# Editing a minibinder against a Sporosarcina sensory transduction regulator

The target is a sensory transduction regulator from Sporosarcina, or possibly one domain of it.

Target sequence: MINSEIFSKKLMEDDILMERTQDEDGVYFRVRQTLDYGNDVVVAVFFTNSESIVDINIFNIVQINNPAKKAELHSLLNEFNEKFRYIKFIDFDGHVAAQYSYNIEDHFNPQAVINYIGLFLNAAEKVYPALIELKKA

Starting binder sequence: DFEDDDLFEIYYLQMKIKRKLDRNEPFTEKEAEKKVRAFIELAERLDERIEQGEEPSEDYLRQLEKLYELMERMFERAAEQAQ

Predicted complex (target, then binder):
Amino acid sequence: MINSEIFSKKLMEDDILMERTQDEDGVYFRVRQTLDYGNDVVVAVFFTNSESIVDINIFNIVQINNPAKKAELHSLLNEFNEKFRYIKFIDFDGHVAAQYSYNIEDHFNPQAVINYIGLFLNAAEKVYPALIELKKA
Amino acid sequence: DFEDDDLFEIYYLQMKIKRKLDRNEPFTEKEAEKKVRAFIELAERLDERIEQGEEPSEDYLRQLEKLYELMERMFERAAEQAQ
Repeated sequence: MINSEIFSKKLMEDDILMERTQDEDGVYFRVRQTLDYGNDVVVAVFFTNSESIVDINIFNIVQINNPAKKAELHSLLNEFNEKFRYIKFIDFDGHVAAQYSYNIEDHFNPQAVINYIGLFLNAAEKVYPALIELKKA
Repeated sequence: DFEDDDLFEIYYLQMKIKRKLDRNEPFTEKEAEKKVRAFIELAERLDERIEQGEEPSEDYLRQLEKLYELMERMFERAAEQAQ
């Protein structure tokens, strides 16, 4: 059983609903989540065609497009990245997202991915007030 | 605020393209064509929503523009690989 199917089976066993899509690049699983502050993010878990890499993403944490705020944003993201284990908060030209990638070496543990998702959603909630304060300044 | 499935599709396409560019991975002509078609569909849906009275945010338009720039880089990579 390939790793993306192992993950799909685990989601079913745990009654976790994610939209599964397969395309020319691999297999991905998506779900929209509304965080405690009312903002929507998308969790996206991606398995490459080789089934050897898993990418975990939290999209749409905030959009901050004002160029004058870029330096302060990057300092803030660096501070977050020092604080939170695993996850990397990244500025994609105004789209602030979080990412974590790793190679599946021996045995794929689908529970670990589910645990990372929960951890990363919690981190996104914790950083959101500072990001929104910067956006509104 | 213009929050919908189309914005998330833009993010997803950006990330797929950027990951392959950053890792120096190849794009087949077929892969590139499928991503262009997805972009064209996004642009057409944007036009339809504007006609229906929706007003896209500056954030949405900026992300669509970034996707276009990444697609240009994808085509350059694909053209080099076809030689």

All structures and binding effects described here are computed, not measured.

## Candidate 1: E3R + Y12F

E3R + Y12F leaves predicted binding about the same as for the starting binder, which remains the template, the best design so far. Both positions lie in binder helix 1, where E3 has no stable contact and Y12 rests against target Y28. The edits reverse a charge and remove a hydroxyl, but the candidate's placement is too uncertain to show their effects.

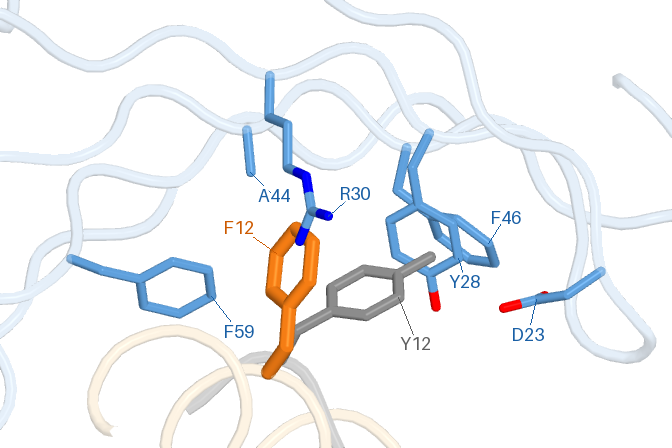
Y12F near target Y28, R30 and F59, with the old side chain gray, the new one orange and target residues blue. These views use one predicted model apiece and draw its polar contacts as dashes; the text goes by what most predictions agree on, which may be fewer bonds.

## Candidate 2: Y11Q + K18I

With Y11Q + K18I, predicted binding is essentially unchanged, and the template stays. In helix 1, Y11 lies against target F59, N60 and H95 and hydrogen-bonds to N60 and Q63, while binder K18 meets target F92. Glutamine gives up the aromatic ring and isoleucine the charge, but no reliable pose emerges to show what replaces those contacts.

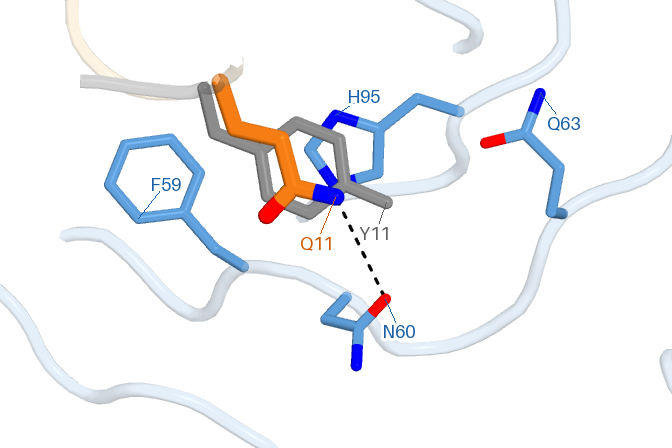
Y11Q beside target F59, N60, Q63 and H95.

## Candidate 3: Y12F + E31Q

Y12F + E31Q is predicted to improve binding. Binder F12 keeps the contact with target Y28 and adds R30, A44 and F59, a largely nonpolar patch that may suit a ring without a hydroxyl. In helix 2, E31 sits unfavorably close to the like charge of target D25. Neutral Q31 instead hydrogen-bonds to D25 and to the backbone of target E24.

Binder K16 loses its salt bridge to target D25, but better packing and less repulsion plausibly outweigh this. The candidate becomes the template.

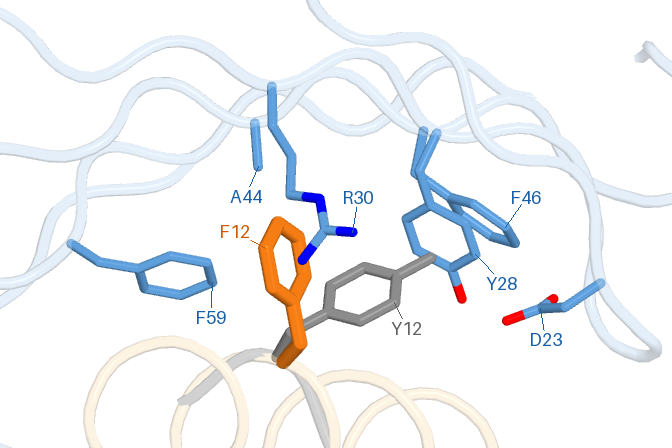
Y12F among target Y28, R30, A44 and F59.

## Candidate 4: Y11V + R62Y

Y11V + R62Y makes no appreciable difference to predicted binding. Binder V11 still touches target F59 and H95 but cannot form the tyrosine's hydrogen bonds. In helix 3, Y62 keeps the arginine's contact with target N65 and gives up its salt bridge to D93. New salt bridges, from binder K20 to target D25 and binder D59 to target K135, may compensate. Neither edit is kept.

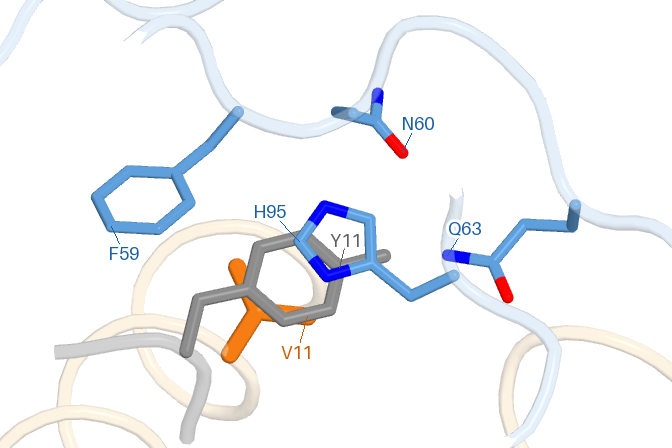
Y11V near target F59, N60 and H95.

## Candidate 5: D5E + F8M + K35R

Predicted binding is far weaker with D5E + F8M + K35R. In the template, binder D5 pairs with target R32, binder F8 lies against target R32, V42 and N60, and binder K35 pairs with target E24 and D25. The edits preserve charge, so side-chain shape may matter, especially the loss of a rigid ring. Without a dependable pose the cause stays unclear, and all three are discarded.

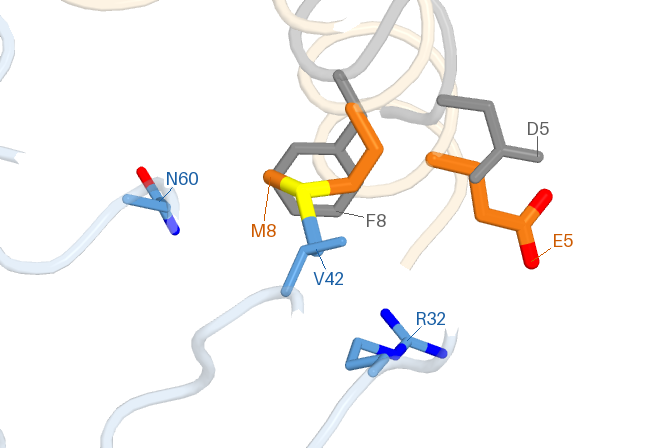
F8M and D5E near target R32, V42 and N60.

## Candidate 6: D4L + Y11V + K16R

D4L + Y11V + K16R is predicted to improve binding greatly. Where binder D4 has no lasting contact, L4 settles against target R32, D40, V42 and N60. Binder V11 trades the tyrosine's hydrogen bonds for a seat among target F59, F92 and H95. Binder R16 forms salt bridges with both target D23 and D25, whereas the lysine pairs only with D23.

The pose also shifts, moving binder F8 away from target R32 and N60 and onto Y28, R30 and A44. Helix 1 appears to fit the target's strands better, although no edit can be credited alone. This is the new template.

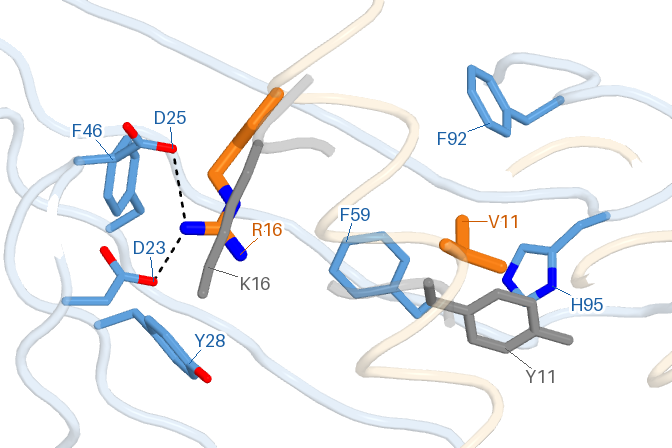
Y11V and K16R with target D23, D25, F59, F92 and H95.

## Candidate 7: K34G + F39M

K34G + F39M gives stronger predicted binding. In helix 2, glycine removes most of K34's contact with target E24, and neither F39 nor M39 holds a contact with the target. The salt bridge to target E24 passes from binder K35 to binder R37. These contacts do not explain the gain, which may be indirect. Both edits enter the template.

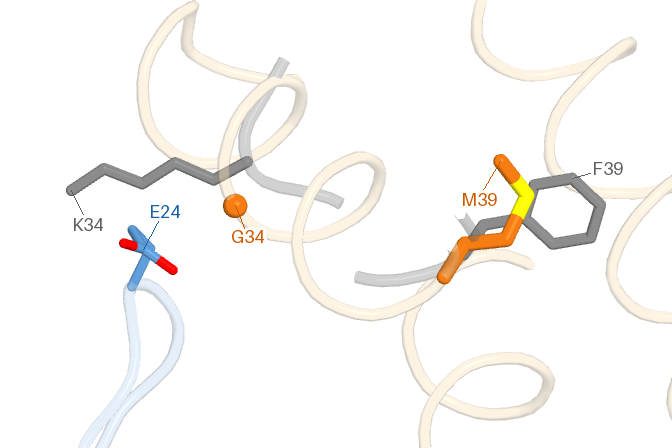
K34G and F39M, shown with target E24.

## Candidate 8: L7I + Q31R + R62G

L7I + Q31R + R62G is predicted to impair binding. Binder position 7 only grazes the target with either side chain. Binder R31 gains a salt bridge to target D25, but G62 loses the arginine's contacts with target N65 and D93. Glycine also tends to destabilize helices, so the cost in helix 3 may exceed any benefit from the new charge pair. The template stands.

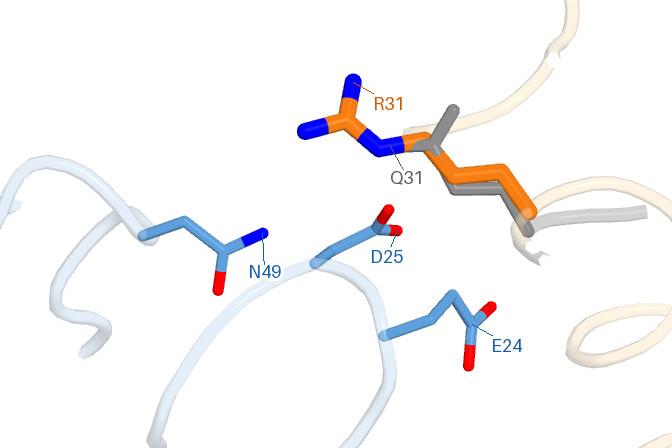
Q31R near target E24 and D25.

## Candidate 9: E9H + M39Y

Predicted binding weakens with E9H + M39Y. In helix 1, E9 rests on target Y28, hydrogen-bonds to it and forms a salt bridge with target R30. Histidine lacks the negative charge and only brushes both residues. Binder position 39 stays off the target, making the lost carboxylate the likelier cause. The pair is dropped.

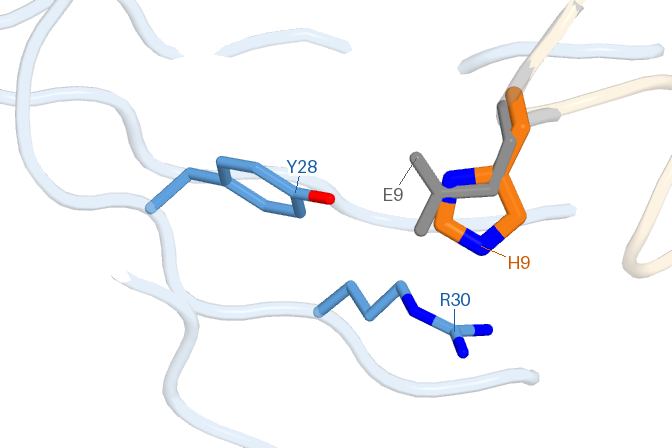
E9H beside target Y28 and R30.

## Candidate 10: F8D + F12L

F8D + F12L is predicted to impair binding severely. Binder F8 spans target Y28, R30, V42, A44 and F59. Aspartate keeps only V42 of these, while adding a salt bridge to target R32. Binder L12 retains target F59 but loses the phenylalanine's reach to Y28 and F46, and binder L4 also loses packing. A charge pair seems a poor substitute for broad aromatic coverage, so the template keeps both rings.

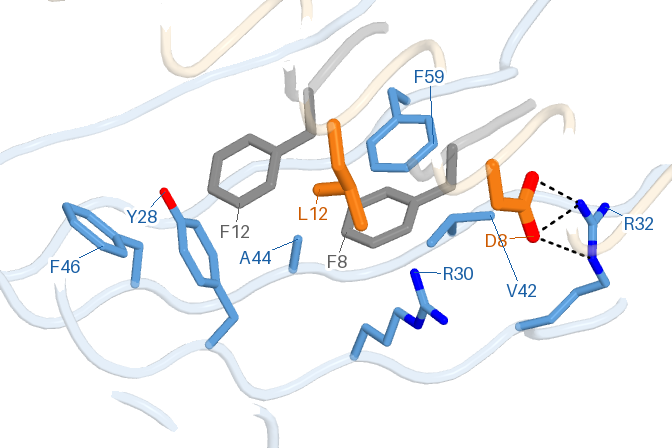
F8D and F12L among target Y28, R32, V42, F46 and F59.

## Candidate 11: R37A + R45K

After R37A + R45K, predicted binding stays level. Alanine removes the salt bridge from binder R37 to target E24, but binder K35 takes it over. Binder position 45, also in helix 2, has no regular contact before or after. The target's acidic loop apparently accepts alternative partners. The template is unchanged.

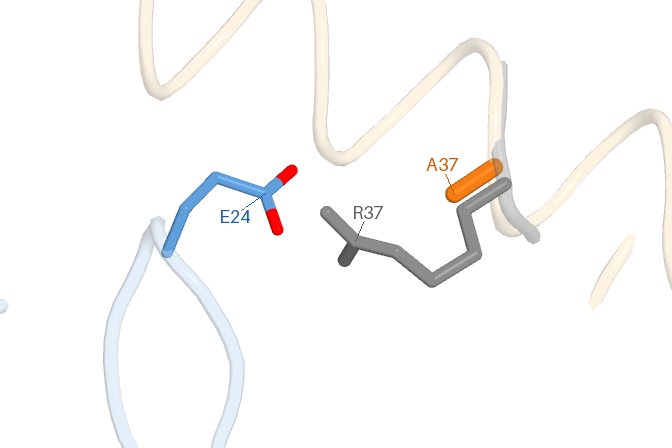
R37A near target E24.

## Candidate 12: R62Y + Y68A

R62Y + Y68A neither strengthens nor weakens predicted binding noticeably. Binder Y62 stays against target N65 but loses the arginine's hydrogen bond to it and salt bridge to D93. Binder position 68 makes no stable contact in either form. Binder D59 gains a salt bridge to target K135, perhaps offsetting the losses. The edits are not carried forward.

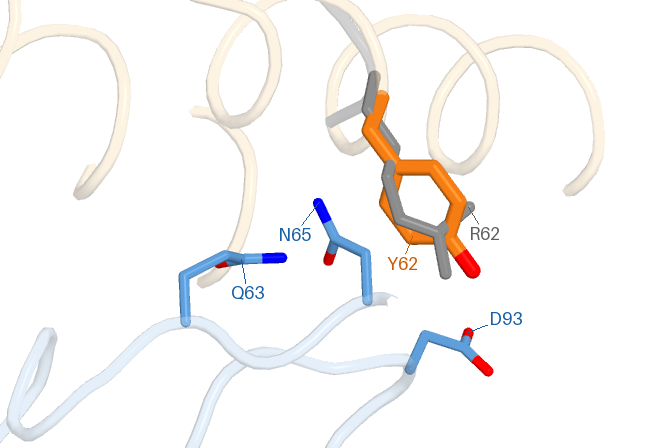
R62Y beside target N65 and D93.

## Candidate 13: D5L + R62Y

Predicted binding is stronger with D5L + R62Y. Binder D5 forms a salt bridge with target R32, whereas L5 lies against target R30 and V42, extending the nonpolar face of helix 1. Binder Y62 again keeps target N65 and loses D93, while binder D59 pairs with target K135.

Because R62Y brings no net gain in candidates 4 and 12, the leucine is the likelier contributor, though it is not tested alone. Both edits join the template.

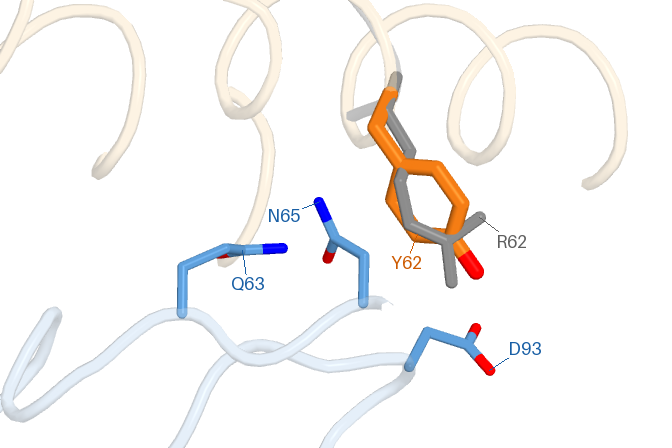
R62Y with target Q63, N65 and D93.

## Candidate 14: I10V + Q14G

I10V + Q14G has little effect on predicted binding. Binder position 10 stays clear of the target, and G14 loses most of the glutamine's contact with target F92. That contact seems dispensable, perhaps because binder V11, M15 and K18 also meet this ring. The template is retained.

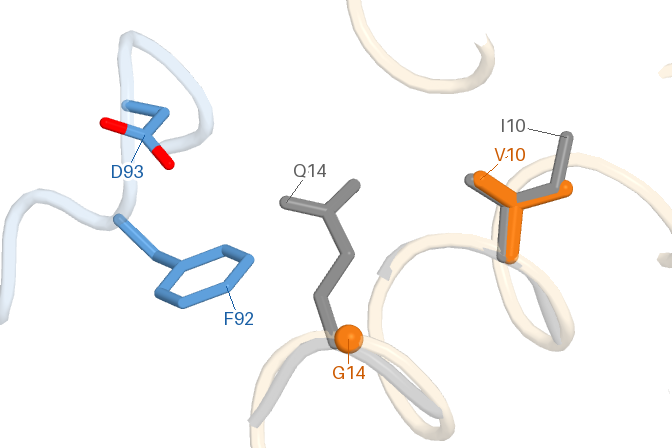
Q14G and I10V, shown with target F92 and D93.

## Candidate 15: L5M + F8P + Q31N

With L5M + F8P + Q31N, predicted binding is weaker. Binder M5 preserves the leucine's contacts, but P8 keeps only target V42 and F59 from the phenylalanine's broad footprint. Proline can also distort a helix, and neighboring binder E9 loses its hold on target Y28. The shorter binder N31 scarcely reaches target E24. Disruption around position 8 is a plausible cause, and the edits are set aside.

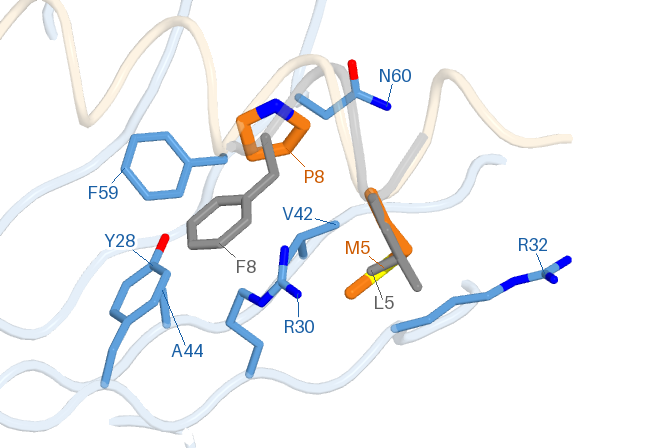
F8P and L5M near target Y28, R30, V42 and F59.

## Candidate 16: F12A + K35P

F12A + K35P makes predicted binding much weaker. Binder A12 is too small to cover target Y28 and F46 and hardly meets F59. Binder P35 loses the lysine's salt bridges to target E24 and D25 and may bend helix 2. Binder L5 also loses its packing. With aromatic and ionic contacts removed together, their shares of the damage cannot be separated. The template stays.

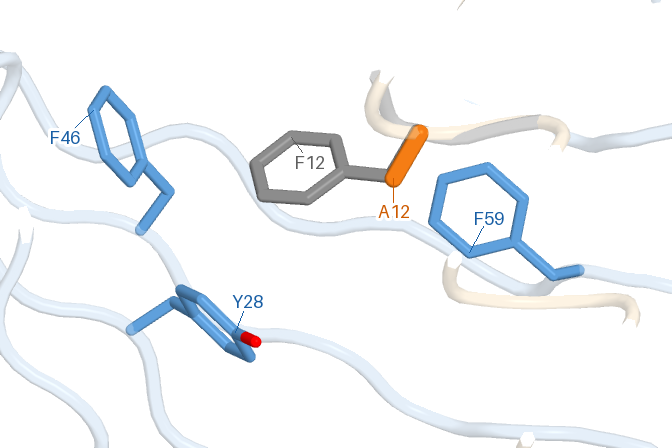
F12A beside target Y28, F46 and F59.

## Candidate 17: K35R + Q63L

A large drop in predicted binding follows K35R + Q63L. Binder R35 keeps the salt bridges to target E24 and D25. In helix 3, binder L63 still touches target Q63 but cannot make the glutamine's hydrogen bond to the backbone of target D93. Binder L5, L7 and E9 also lose packing.

The missing hydrogen bond may matter, but K35R also appears in the much weaker candidate 5, so arginine cannot be assumed harmless. Neither edit is adopted.

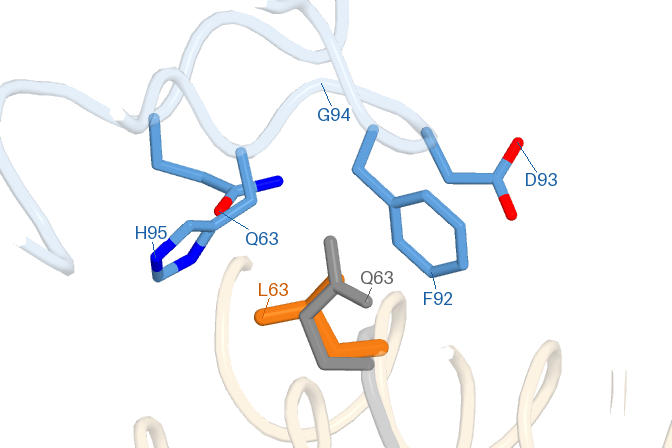
Q63L near target Q63, D93 and H95.

## Candidate 18: E9Q + D59Q

E9Q + D59Q is predicted to impair binding. Binder Q9 loses the glutamate's bonds to target Y28 and R30. In helix 3, Q59 exchanges the aspartate's salt bridge to target K135 and hydrogen bond to N65 for hydrogen bonds to target N60 and Q63. Together with candidate 9, this suggests that position 9 benefits from a negative charge, though D59Q may also contribute. The template keeps both acids.

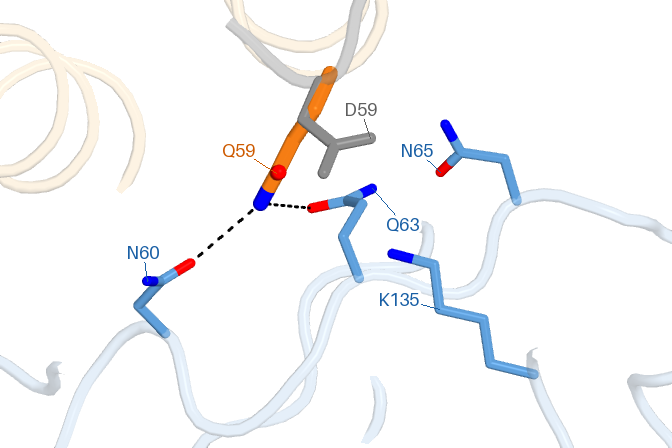
D59Q among target N60, Q63, N65 and K135.

## Candidate 19: L5Q + M15L

Predicted binding falls sharply with L5Q + M15L. Polar Q5 loses the leucine's contact with target V42 and only skims R30. Binder M15 touches target F59 and F92, but the shorter, branched leucine reaches only F92. A new salt bridge from binder R19 to target D55 apparently cannot make up for the thinner packing along helix 1. The edits are rejected.

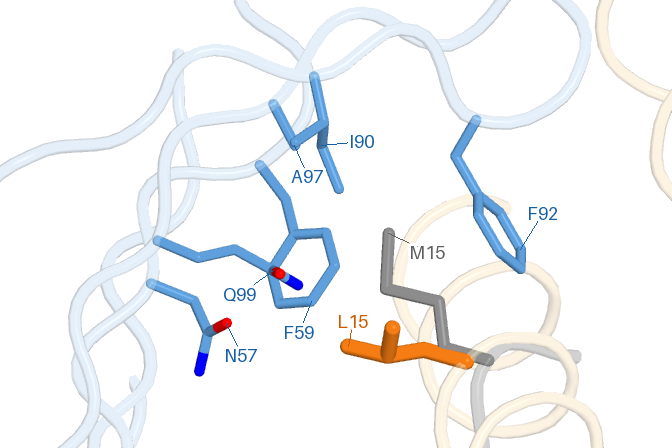
M15L near target F59 and F92.

## What the target wants from a binder

The best design overall is candidate 13, with far stronger predicted binding than the starting binder and a confidently modelled interface. It carries D4L + D5L + Y11V + Y12F + K16R + E31Q + K34G + F39M + R62Y.

Final binder sequence: DFELLDLFEIVFLQMRIKRKLDRNEPFTEKQAEGKVRAMIELAERLDERIEQGEEPSEDYLYQLEKLYELMERMFERAAEQAQ

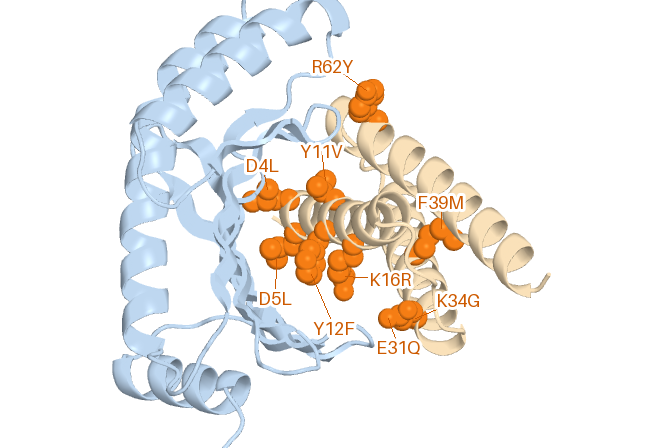
The final complex, with the target pale blue, the binder pale orange and side chains that differ from the start as orange spheres.

The predictions favor a continuous nonpolar face on binder helix 1, laid across the target's strands. Binder L4 and L5 cover the area around target V42, and binder F8 and F12 spread their rings over target Y28, A44, F46 and F59. A compact V11 and a long, flexible M15 meet target F59 and F92. Since the edits come in groups, these preferences are inferences.

Around this face, the predictions favor complementary polar groups. Binder E9 supplies an acid for target Y28 and R30, while binder R16 and K35 supply positive charge for target D23, E24 and D25, with neutral Q31 alongside. In helix 3, binder D59 pairs with target K135 and binder Q63 hydrogen-bonds to the backbone of target D93. Binder positions 14 and 37 appear more tolerant, and position 62 accepts arginine or tyrosine.

The predictions disfavor shrinking the rings at binder positions 8 and 12, removing the charge at 9, placing an acid beside target D25, or putting proline into the contacting helices. Even conservative edits such as K35R and M15L call for caution, and an added salt bridge should not be expected to repay lost nonpolar packing.